User: I have a 92-residue minibinder against an HU family DNA-binding protein from Paracoccus sp.

Target: MAHAKGRGEPVPARIVQKKEFLDRVVAASGAGRSAARPIIDAVLEQLGEAIAAGETLAIPPFGKARVSHQRDVRGSDIITMRLRRKSLDGADRLGDADD

Starting design: GEEDEIDVIITIYIDPEGNAAVRAWLIEPGEEVDEEELADETVEFAERNPDGAQIFIPENASEERRRRALRLINLLMTLFRLAALNAHLRRQ

Structure prediction before any mutation:
């Protein structure tokens, strides 16, 4: 049972499979599907390798993520990621504006 | 706009059959969290929900903070899960 303090019932997640994710990227970018597929595959591969190696990911404006990878006693993998991302609405305080 | 930083923890459990269970938490400013305890809870969750997914948002989060956090978390869960499965974790 989850013991998230001050957090009511869990919110349903909207996880998509690879094909739908690819379709969304193609639609958002306007790129040709055949050109986009190998690039997206390479991105996923590099992210997977970084996760497996427990590397820190610093990819602005997306954010900075610390990743850890551990094996369970049954040979399964447990991955923990913690990401902090500053507000995009912080232009008056945190953006590159000349304030 | 001063506390608009989004702080998220995501845990993924990939079992020997290749199922991936994912849980995520929006973390409040100043909140102390035992990440190992959260990971252990995800292992327990995965035993009954091998491809399951859960998101935990503080009840007192503003509607705007909740909406922005959920958008980010759902994107991260999708990317993180896909990347981990694509690598098959055999390349450790």

How does it sit?

Model: The binder's first strand pairs with the target strand running from Asp77 to Arg85, and its third strand pairs with the target at Val11. Its second helix lies against a largely hydrophobic target surface that includes Phe21, Leu47, Ile51, Phe62, Met81 and Leu83. All structures and binding effects here, however believable, are computed rather than measured.

User: The starting design is our incumbent. What does p.Ala53Trp/p.Leu72Trp/p.Leu75Trp do to it? Binder Ala53 rests on target Ile15, Leu72 on target Arg85, and Leu75 grazes target Phe21.

Model: Predicted affinity holds steady, so the incumbent stays. The tryptophans reach further: Trp53 adds target Ala13 and Arg14, Trp72 adds target Leu83, and Trp75 covers target Phe21 and Arg24. Contacts lost with the target's Val11 to Arg14 stretch may offset this.

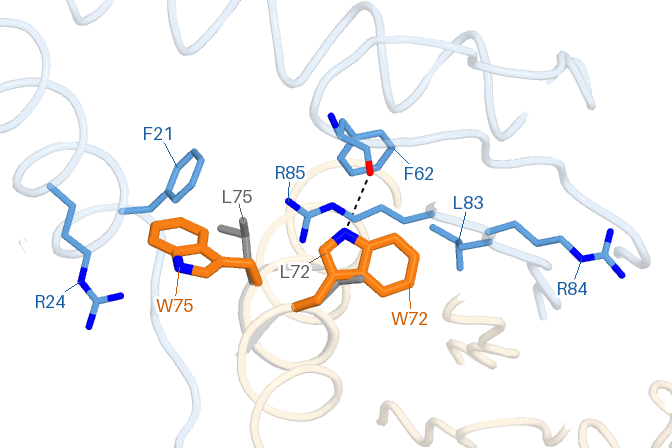
Mutations p.Leu72Trp/p.Leu75Trp near target Phe21, Arg24, Leu83 and Arg85, with old side chains gray, new ones orange and target residues blue. Only one of the repeated predictions is pictured each time, with dashes for its possible hydrogen bonds; some don't hold up in repeat predictions, and the text doesn't count them.

User: And p.Ile27Leu/p.Glu59Leu/p.Asn74Ala? Binder Ile27 brushes target Arg7 and Arg82, Glu59 lies along target Gly6 to Gly8, and Asn74 hydrogen-bonds to the backbone of target Arg14.

Model: This mutant is expected to neither help nor hurt. Leu27 stays peripheral, Leu59 keeps its backbone pairing with target Gly6 but loses a hydrogen bond to Gly8, and Ala74 loses contact. The lost bonds seem dispensable.

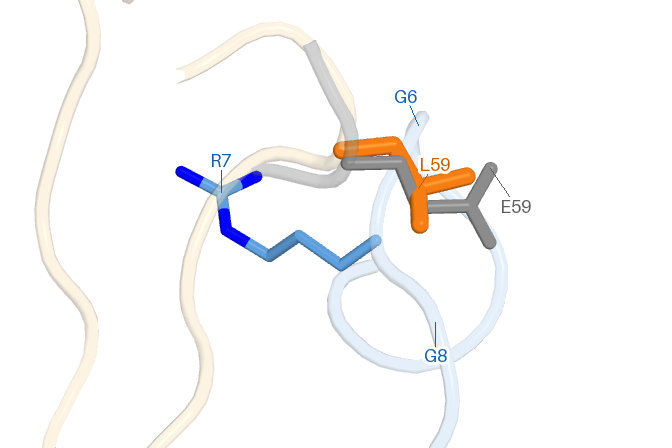
Mutation p.Glu59Leu beside target Gly6, Arg7 and Gly8.

User: Next is p.Ile6Ser/p.Leu70Phe/p.Leu82Phe. Binder Ile6 pairs through its backbone with target Arg85, Leu70 touches target Val11, and Leu82 touches target Lys18.

Model: Predicted affinity falls. Ser6 keeps the pairing and meets target Leu88, Phe70 adds target Ala13, and Phe82 shifts to target Leu44. Serine may support the strand less well, or the rings may fit awkwardly, but these effects can't be separated.

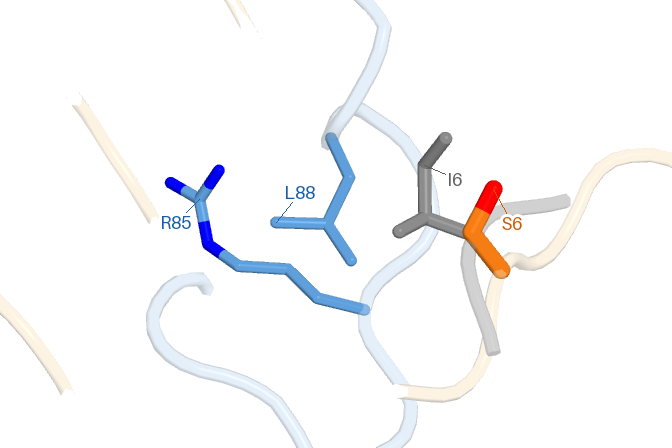
Mutation p.Ile6Ser near target Arg85 and Leu88.

User: What about p.Val43Thr/p.Leu72Arg/p.Phe80Ala? Binder Val43 sits against target Ile78, Leu72 against target Arg85, and Phe80 against target Ile51 and Met81.

Model: Binding is predicted to stay about level. Thr43 hardly reaches target Ile78, Arg72 puts positive charge near target Arg85, and Ala80 keeps only target Met81. All look unfavorable, so the contacts don't readily explain the outcome.

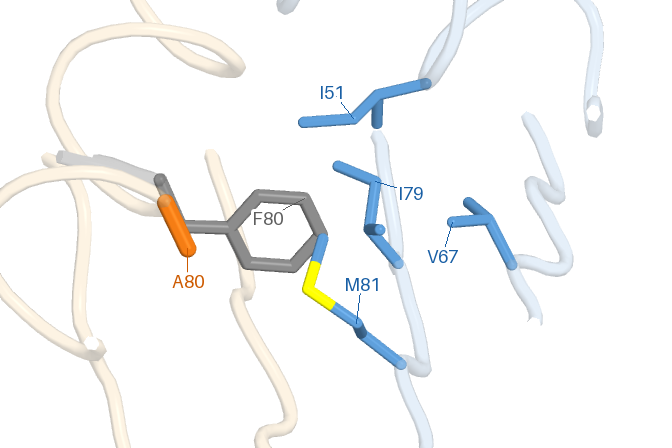
Mutation p.Phe80Ala near target Ile51, Val67, Ile79 and Met81.

User: How does p.Pro16Glu/p.Phe56Tyr/p.Ala84Met fare? Binder Pro16 skims target Arg74 and Ser76, Phe56 lies on target Arg7 and Pro10, and Ala84 just reaches target Ile79.

Model: Predicted affinity hardly moves. Glu16 settles against target Arg74, Tyr56 keeps the old ring's partners, and Met84 reaches target Ile51 and Ile79. The extra packing is apparently tolerated without being needed.

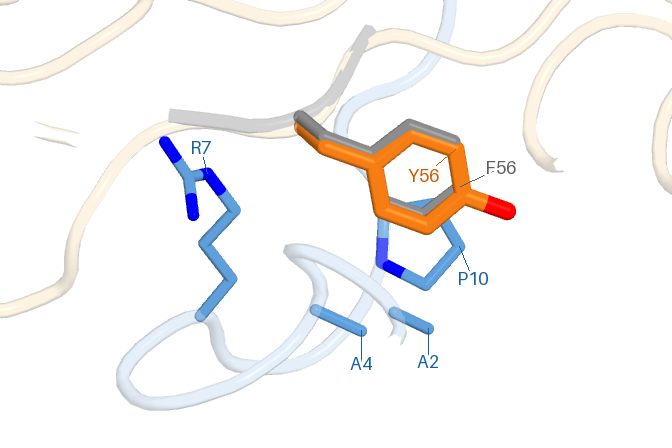
Mutation p.Phe56Tyr near target Arg7 and Pro10.

User: Consider p.Tyr13Glu/p.Ile14Gln/p.Glu35Arg. Binder Tyr13 hydrogen-bonds to target Ser76 and touches Ile78, Ile14 pairs with target Asp77, and Glu35 forms salt bridges with target Arg66 and Arg82.

Model: No real change in binding is expected. Glu13 keeps the hydrogen bond but leaves target Ile78 and approaches the like charge of target Asp72. Arg35 trades its salt bridges for contact with target Thr80. Gln14 retains the backbone pairing, which may matter more than these side chains.

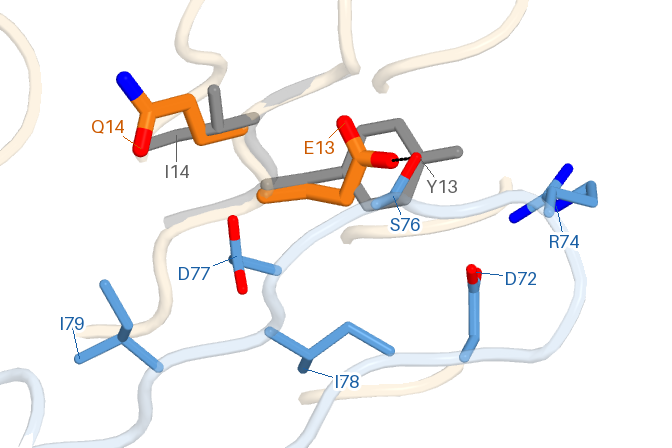
Mutations p.Tyr13Glu/p.Ile14Gln near target Asp72, Ser76, Asp77 and Ile78.

User: And p.Ile9Leu/p.Ile14Val/p.Arg68Gln? Binder Ile9 leans on target Arg82, Ile14 pairs with target Asp77, and Arg68 grazes target Ser87.

Model: Predicted affinity is much the same. Leu9 and Val14 preserve their contacts, as conservative swaps often do, and Gln68 gives up only a marginal one. The starting design remains the incumbent.

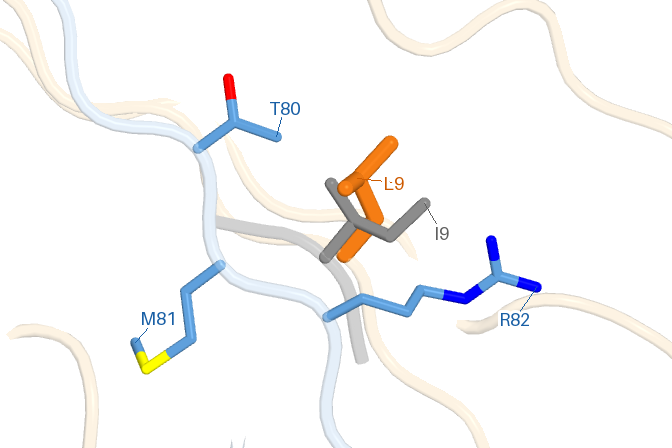
Mutation p.Ile9Leu beside target Thr80, Met81 and Arg82.

User: What happens with p.Ile6Leu/p.Leu72Phe/p.Ala87Asn? Binder Ile6 pairs with target Arg85, Leu72 lies against that same arginine, and Ala87 touches target Gly48.

Model: The mutant is predicted to boost binding and becomes the incumbent. Leu6 and Asn87 keep their partners, Phe72 adds target Leu83, and binder Asp40 gains a salt bridge to target Arg71. The ring may suit that hydrophobic patch, but tryptophan reached the same residues in a neutral mutant, so the credit stays with the set.

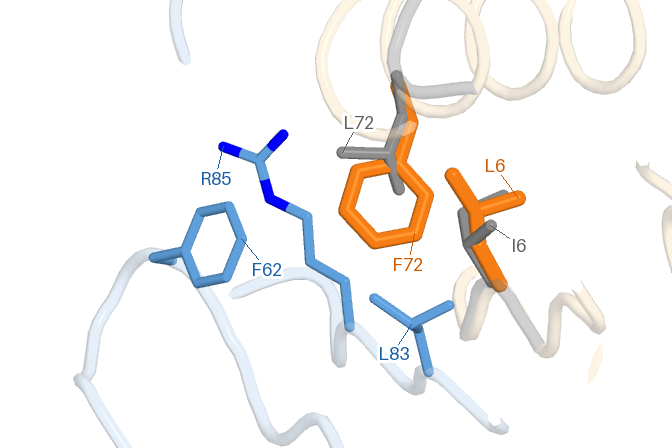
Mutations p.Ile6Leu/p.Leu72Phe near target Phe62, Leu83 and Arg85.

User: On that background, what of p.Leu26Lys/p.Glu59Leu/p.Ala83Gly? The backbone of binder Leu26 hydrogen-bonds to target Arg7, Glu59 lies along target Gly6 to Gly8, and Ala83 touches target Leu47.

Model: Predicted affinity falls sharply. The binder shifts, and all the mutated residues lose steady contact. Since p.Glu59Leu was tolerated earlier, likelier causes are lysine repelling target Arg7, or glycine loosening the helix and removing the methyl group against target Leu47.

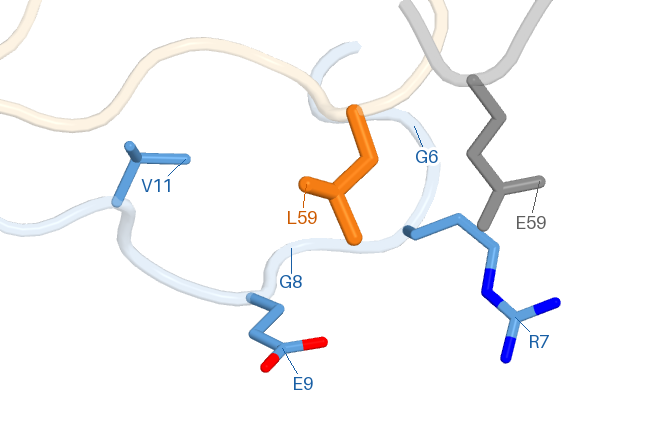
Mutation p.Glu59Leu near target Gly6, Arg7, Gly8, Glu9 and Val11.

User: What about p.Asp7Glu alone? Binder Asp7 forms a salt bridge with target Arg82 and rests on Arg84.

Model: It leaves predicted affinity essentially unchanged and isn't kept. The longer Glu7 bridges to both arginines, but binder Leu26 and Pro58 lose target Arg7, perhaps cancelling the gain.

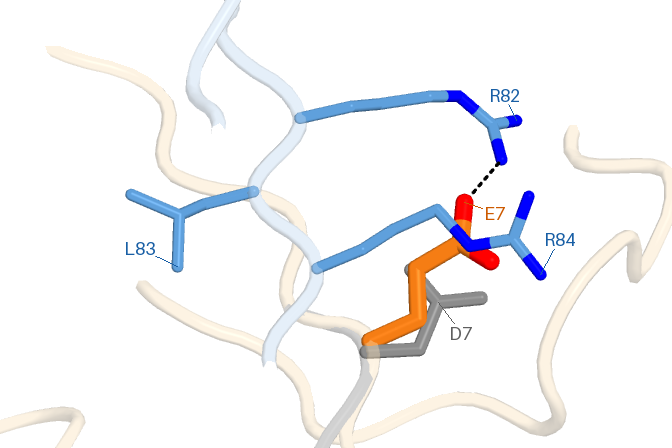
Mutation p.Asp7Glu beside target Arg82, Leu83 and Arg84.

User: Next, p.Leu26His/p.Leu82Phe/p.Asn87Asp. Binder Leu26 bonds through its backbone to target Arg7, Leu82 touches target Gln17, Lys18 and Phe21, and Asn87 touches target Gly48.

Model: These mutations are expected to hurt. His26 and Asp87 keep their contacts, while Phe82 exchanges target Phe21 for Val16, and binder Asp40 loses its salt bridge. The ring may fit poorly, or the new charge may be unwelcome against target Gly48.

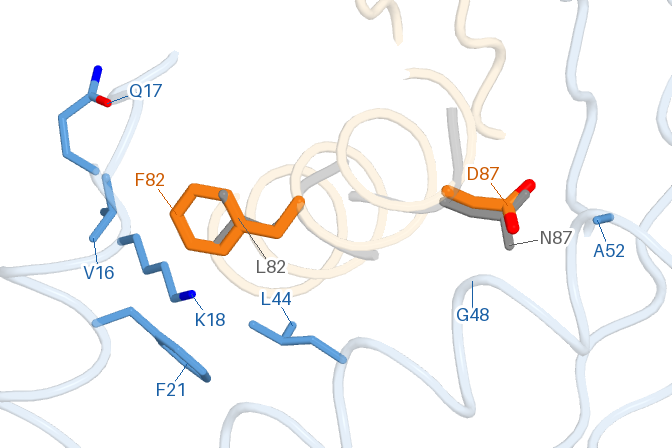
Mutations p.Leu82Phe/p.Asn87Asp near target Val16, Gln17, Lys18, Phe21 and Gly48.

User: And p.Asp7Glu/p.Val43Ile/p.Leu75Glu? Binder Asp7 engages target Arg82 and Arg84, Val43 touches target Ile78, and Leu75 has no stable partner.

Model: Predicted affinity rises, making this the incumbent. Glu7 bridges to both arginines, Ile43 stays on target Ile78, and Glu75 gains a salt bridge to target Arg85. Because p.Asp7Glu alone was neutral, the benefit probably needs the acid at 75, the larger side chain at 43, or both.

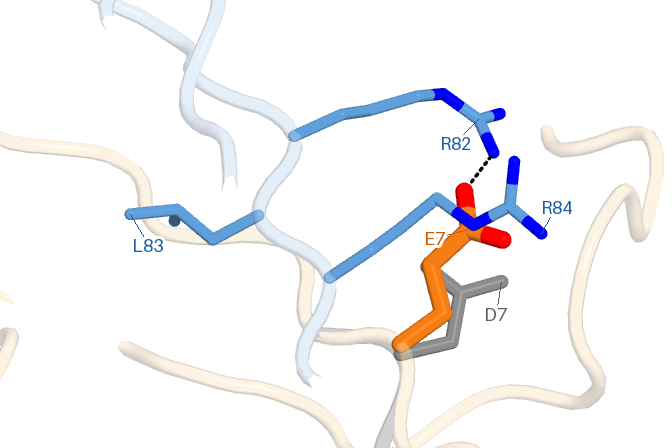
Mutation p.Asp7Glu alongside target Arg82, Leu83 and Arg84.

User: What does p.Leu76Ala do? Binder Leu76 sits against target Phe62 and Leu83.

Model: It is expected to help, and is carried forward. Ala76 keeps only target Phe62, which binder Phe72 now also reaches. This single mutation earns the credit, plausibly because a smaller side chain lets the neighboring ring settle onto the target.

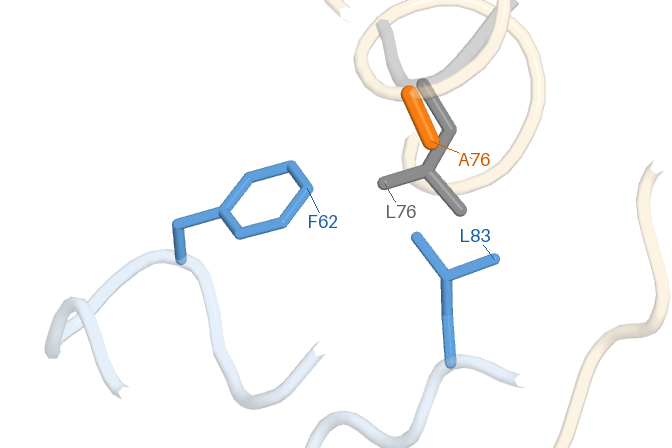
Mutation p.Leu76Ala near target Phe62 and Leu83.

User: How about p.Leu6Trp/p.Glu37Val/p.Ala53Ser? Binder Leu6 pairs with target Arg85, Glu37 forms a salt bridge with target Lys5, and Ala53 touches target Ala13 and Ile15.

Model: The set is predicted to diminish binding. Trp6 adds target Ser87 and Leu88, and Ser53 hydrogen-bonds to the backbone of target Ala13. However, Val37 loses its salt bridge, as do binder Glu41 and Glu75, which may outweigh those additions.

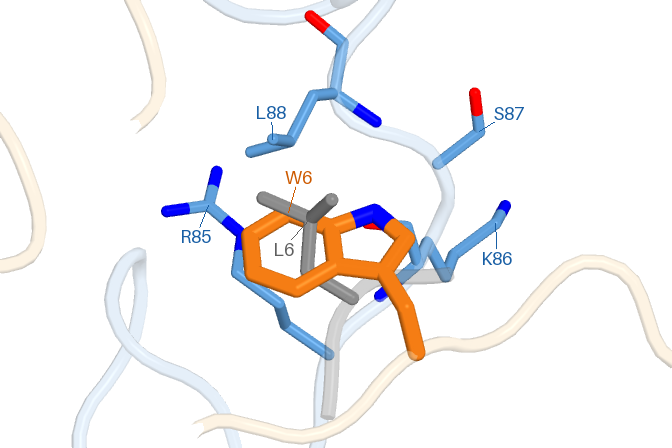
Mutation p.Leu6Trp beside target Arg85, Lys86, Ser87 and Leu88.

User: Then p.Ile55Val/p.Glu75Leu/p.Arg81Tyr? Binder Ile55 pairs with target Val11 and touches Ala13, Glu75 bridges to target Arg85, and Arg81 touches target Ile15 and hydrogen-bonds to Gln17.

Model: Here predicted affinity falls. Val55 and Tyr81 retain their partners, whereas Leu75 loses the salt bridge and only brushes target Phe62. That fits a useful acid at 75, though it isn't isolated.

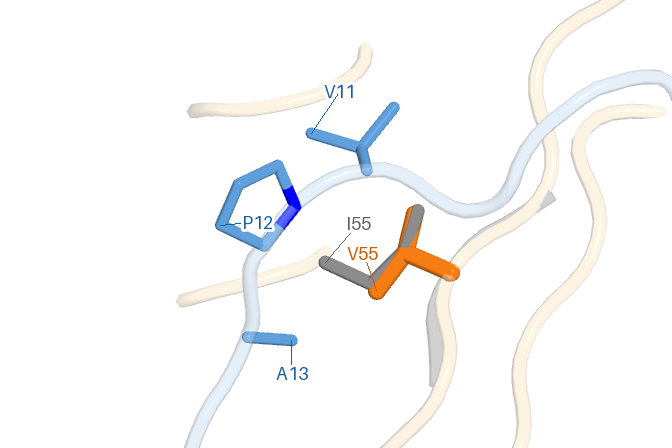
Mutation p.Ile55Val beside target Val11, Pro12 and Ala13.

User: What of p.Glu59Phe/p.Leu82Phe/p.His88Tyr? Binder Glu59 now just skims target His3, Leu82 touches target Gln17, Lys18, Phe21 and Leu44, and His88 hydrogen-bonds to target Gly75 and Asp77.

Model: This combination is expected to hurt. Phe59 grazes target Gly8, Phe82 adds target Val16, and Tyr88 touches target Asp77 without bonding to it. Binder Arg81 also loses its bond to target Gln17. Each mutant with p.Leu82Phe has fared worse, hinting that the ring is too bulky, though it never comes alone.

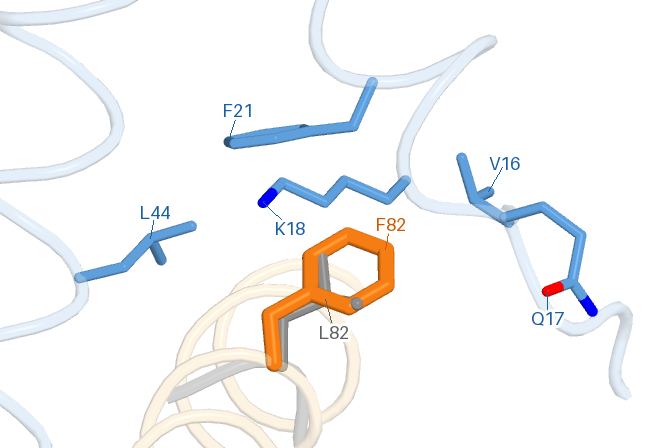
Mutation p.Leu82Phe among target Val16, Gln17, Lys18, Phe21 and Leu44.

User: And p.Phe80Lys? Binder Phe80 nestles among target Ile51, Leu57, Phe62, Ala65, Met81 and Leu83.

Model: It is predicted to diminish binding greatly. Lys80 keeps only target Phe62, Met81 and Leu83. Alanine was tolerated here in an earlier combination, so burying a charge in this hydrophobic pocket may cost more than losing the ring.

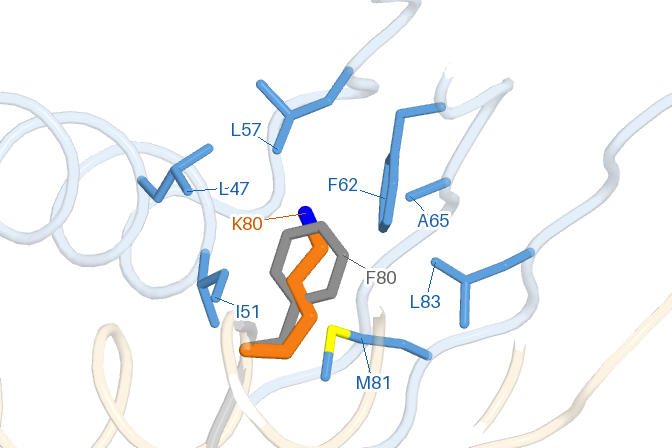
Mutation p.Phe80Lys among target Leu47, Ile51, Leu57, Phe62, Ala65, Met81 and Leu83.

User: What about p.Ile14Leu? Binder Ile14 pairs through its backbone with target Asp77.

Model: Predicted affinity stays about where it was. Leu14 keeps the pairing and leans on target Asp77, while binder His88 loses its bond to that residue. As with glutamine and valine, the backbone seems to do the work.

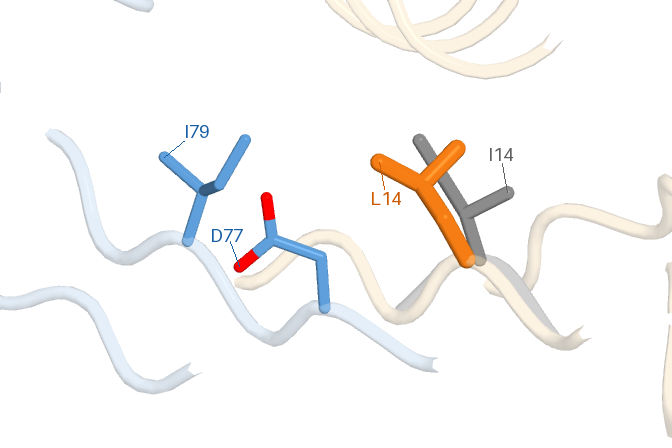
Mutation p.Ile14Leu near target Asp77 and Ile79.

User: And p.Asp15Ile/p.Val33Asn/p.Glu59Ala? Binder Asp15 grazes target Gly75 and Ser76, Val33 target Arg82, and Glu59 target His3.

Model: No appreciable effect on binding is predicted, so the incumbent stays. Ile15 and Asn33 remain marginal and Ala59 loses contact; these positions probably had little to lose.

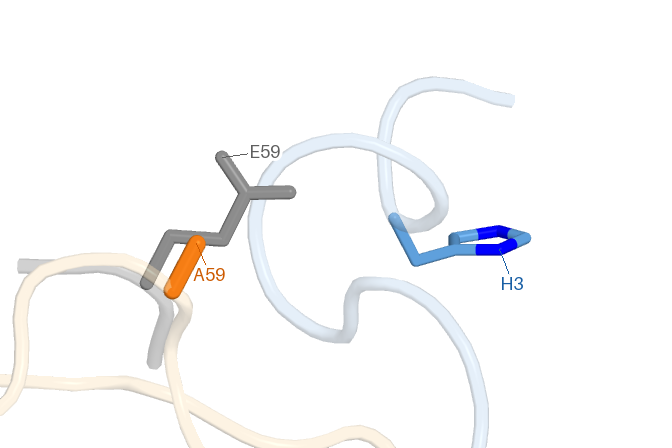
Mutation p.Glu59Ala near target His3.

User: Which design is best overall?

Model: The incumbent, carrying p.Ile6Leu/p.Asp7Glu/p.Val43Ile/p.Leu72Phe/p.Leu75Glu/p.Leu76Ala/p.Ala87Asn. Its predicted affinity is far above the starting design's, and its interface is modelled with confidence.

Final design: GEEDELEVIITIYIDPEGNAAVRAWLIEPGEEVDEEELADETIEFAERNPDGAQIFIPENASEERRRRALRFINEAMTLFRLAALNNHLRRQ

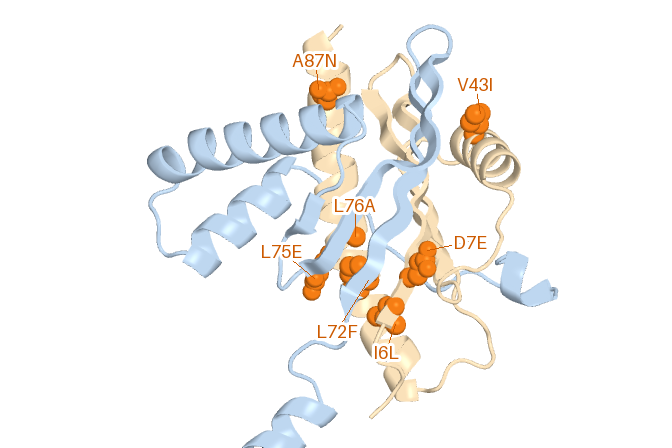
The final complex, with the target pale blue, the binder pale orange and side chains that differ from the start as orange spheres.

User: So what does this target want from a binder?

Model: The predictions favor a strand, binder positions 6 to 14, paired along target Asp77 to Arg85, with some freedom of side chain at 14. Beside it they favor a helix with a hydrophobic residue at 80, here phenylalanine, in the pocket around target Ile51, Phe62 and Met81, and a small residue at 76 next to Phe72. With less certainty, they favor leucine at 82, alanine at 83 against target Leu47, and isoleucine at 43 against target Ile78.

Around that core, they favor acids facing the target's basic residues, particularly binder Glu75 opposite target Arg85 and perhaps Glu37 opposite target Lys5. The clearest thing to avoid is lysine at 80. Phenylalanine at 82, glycine at 83 and replacements for Leu26 are also suspect, although each appears only alongside other mutations.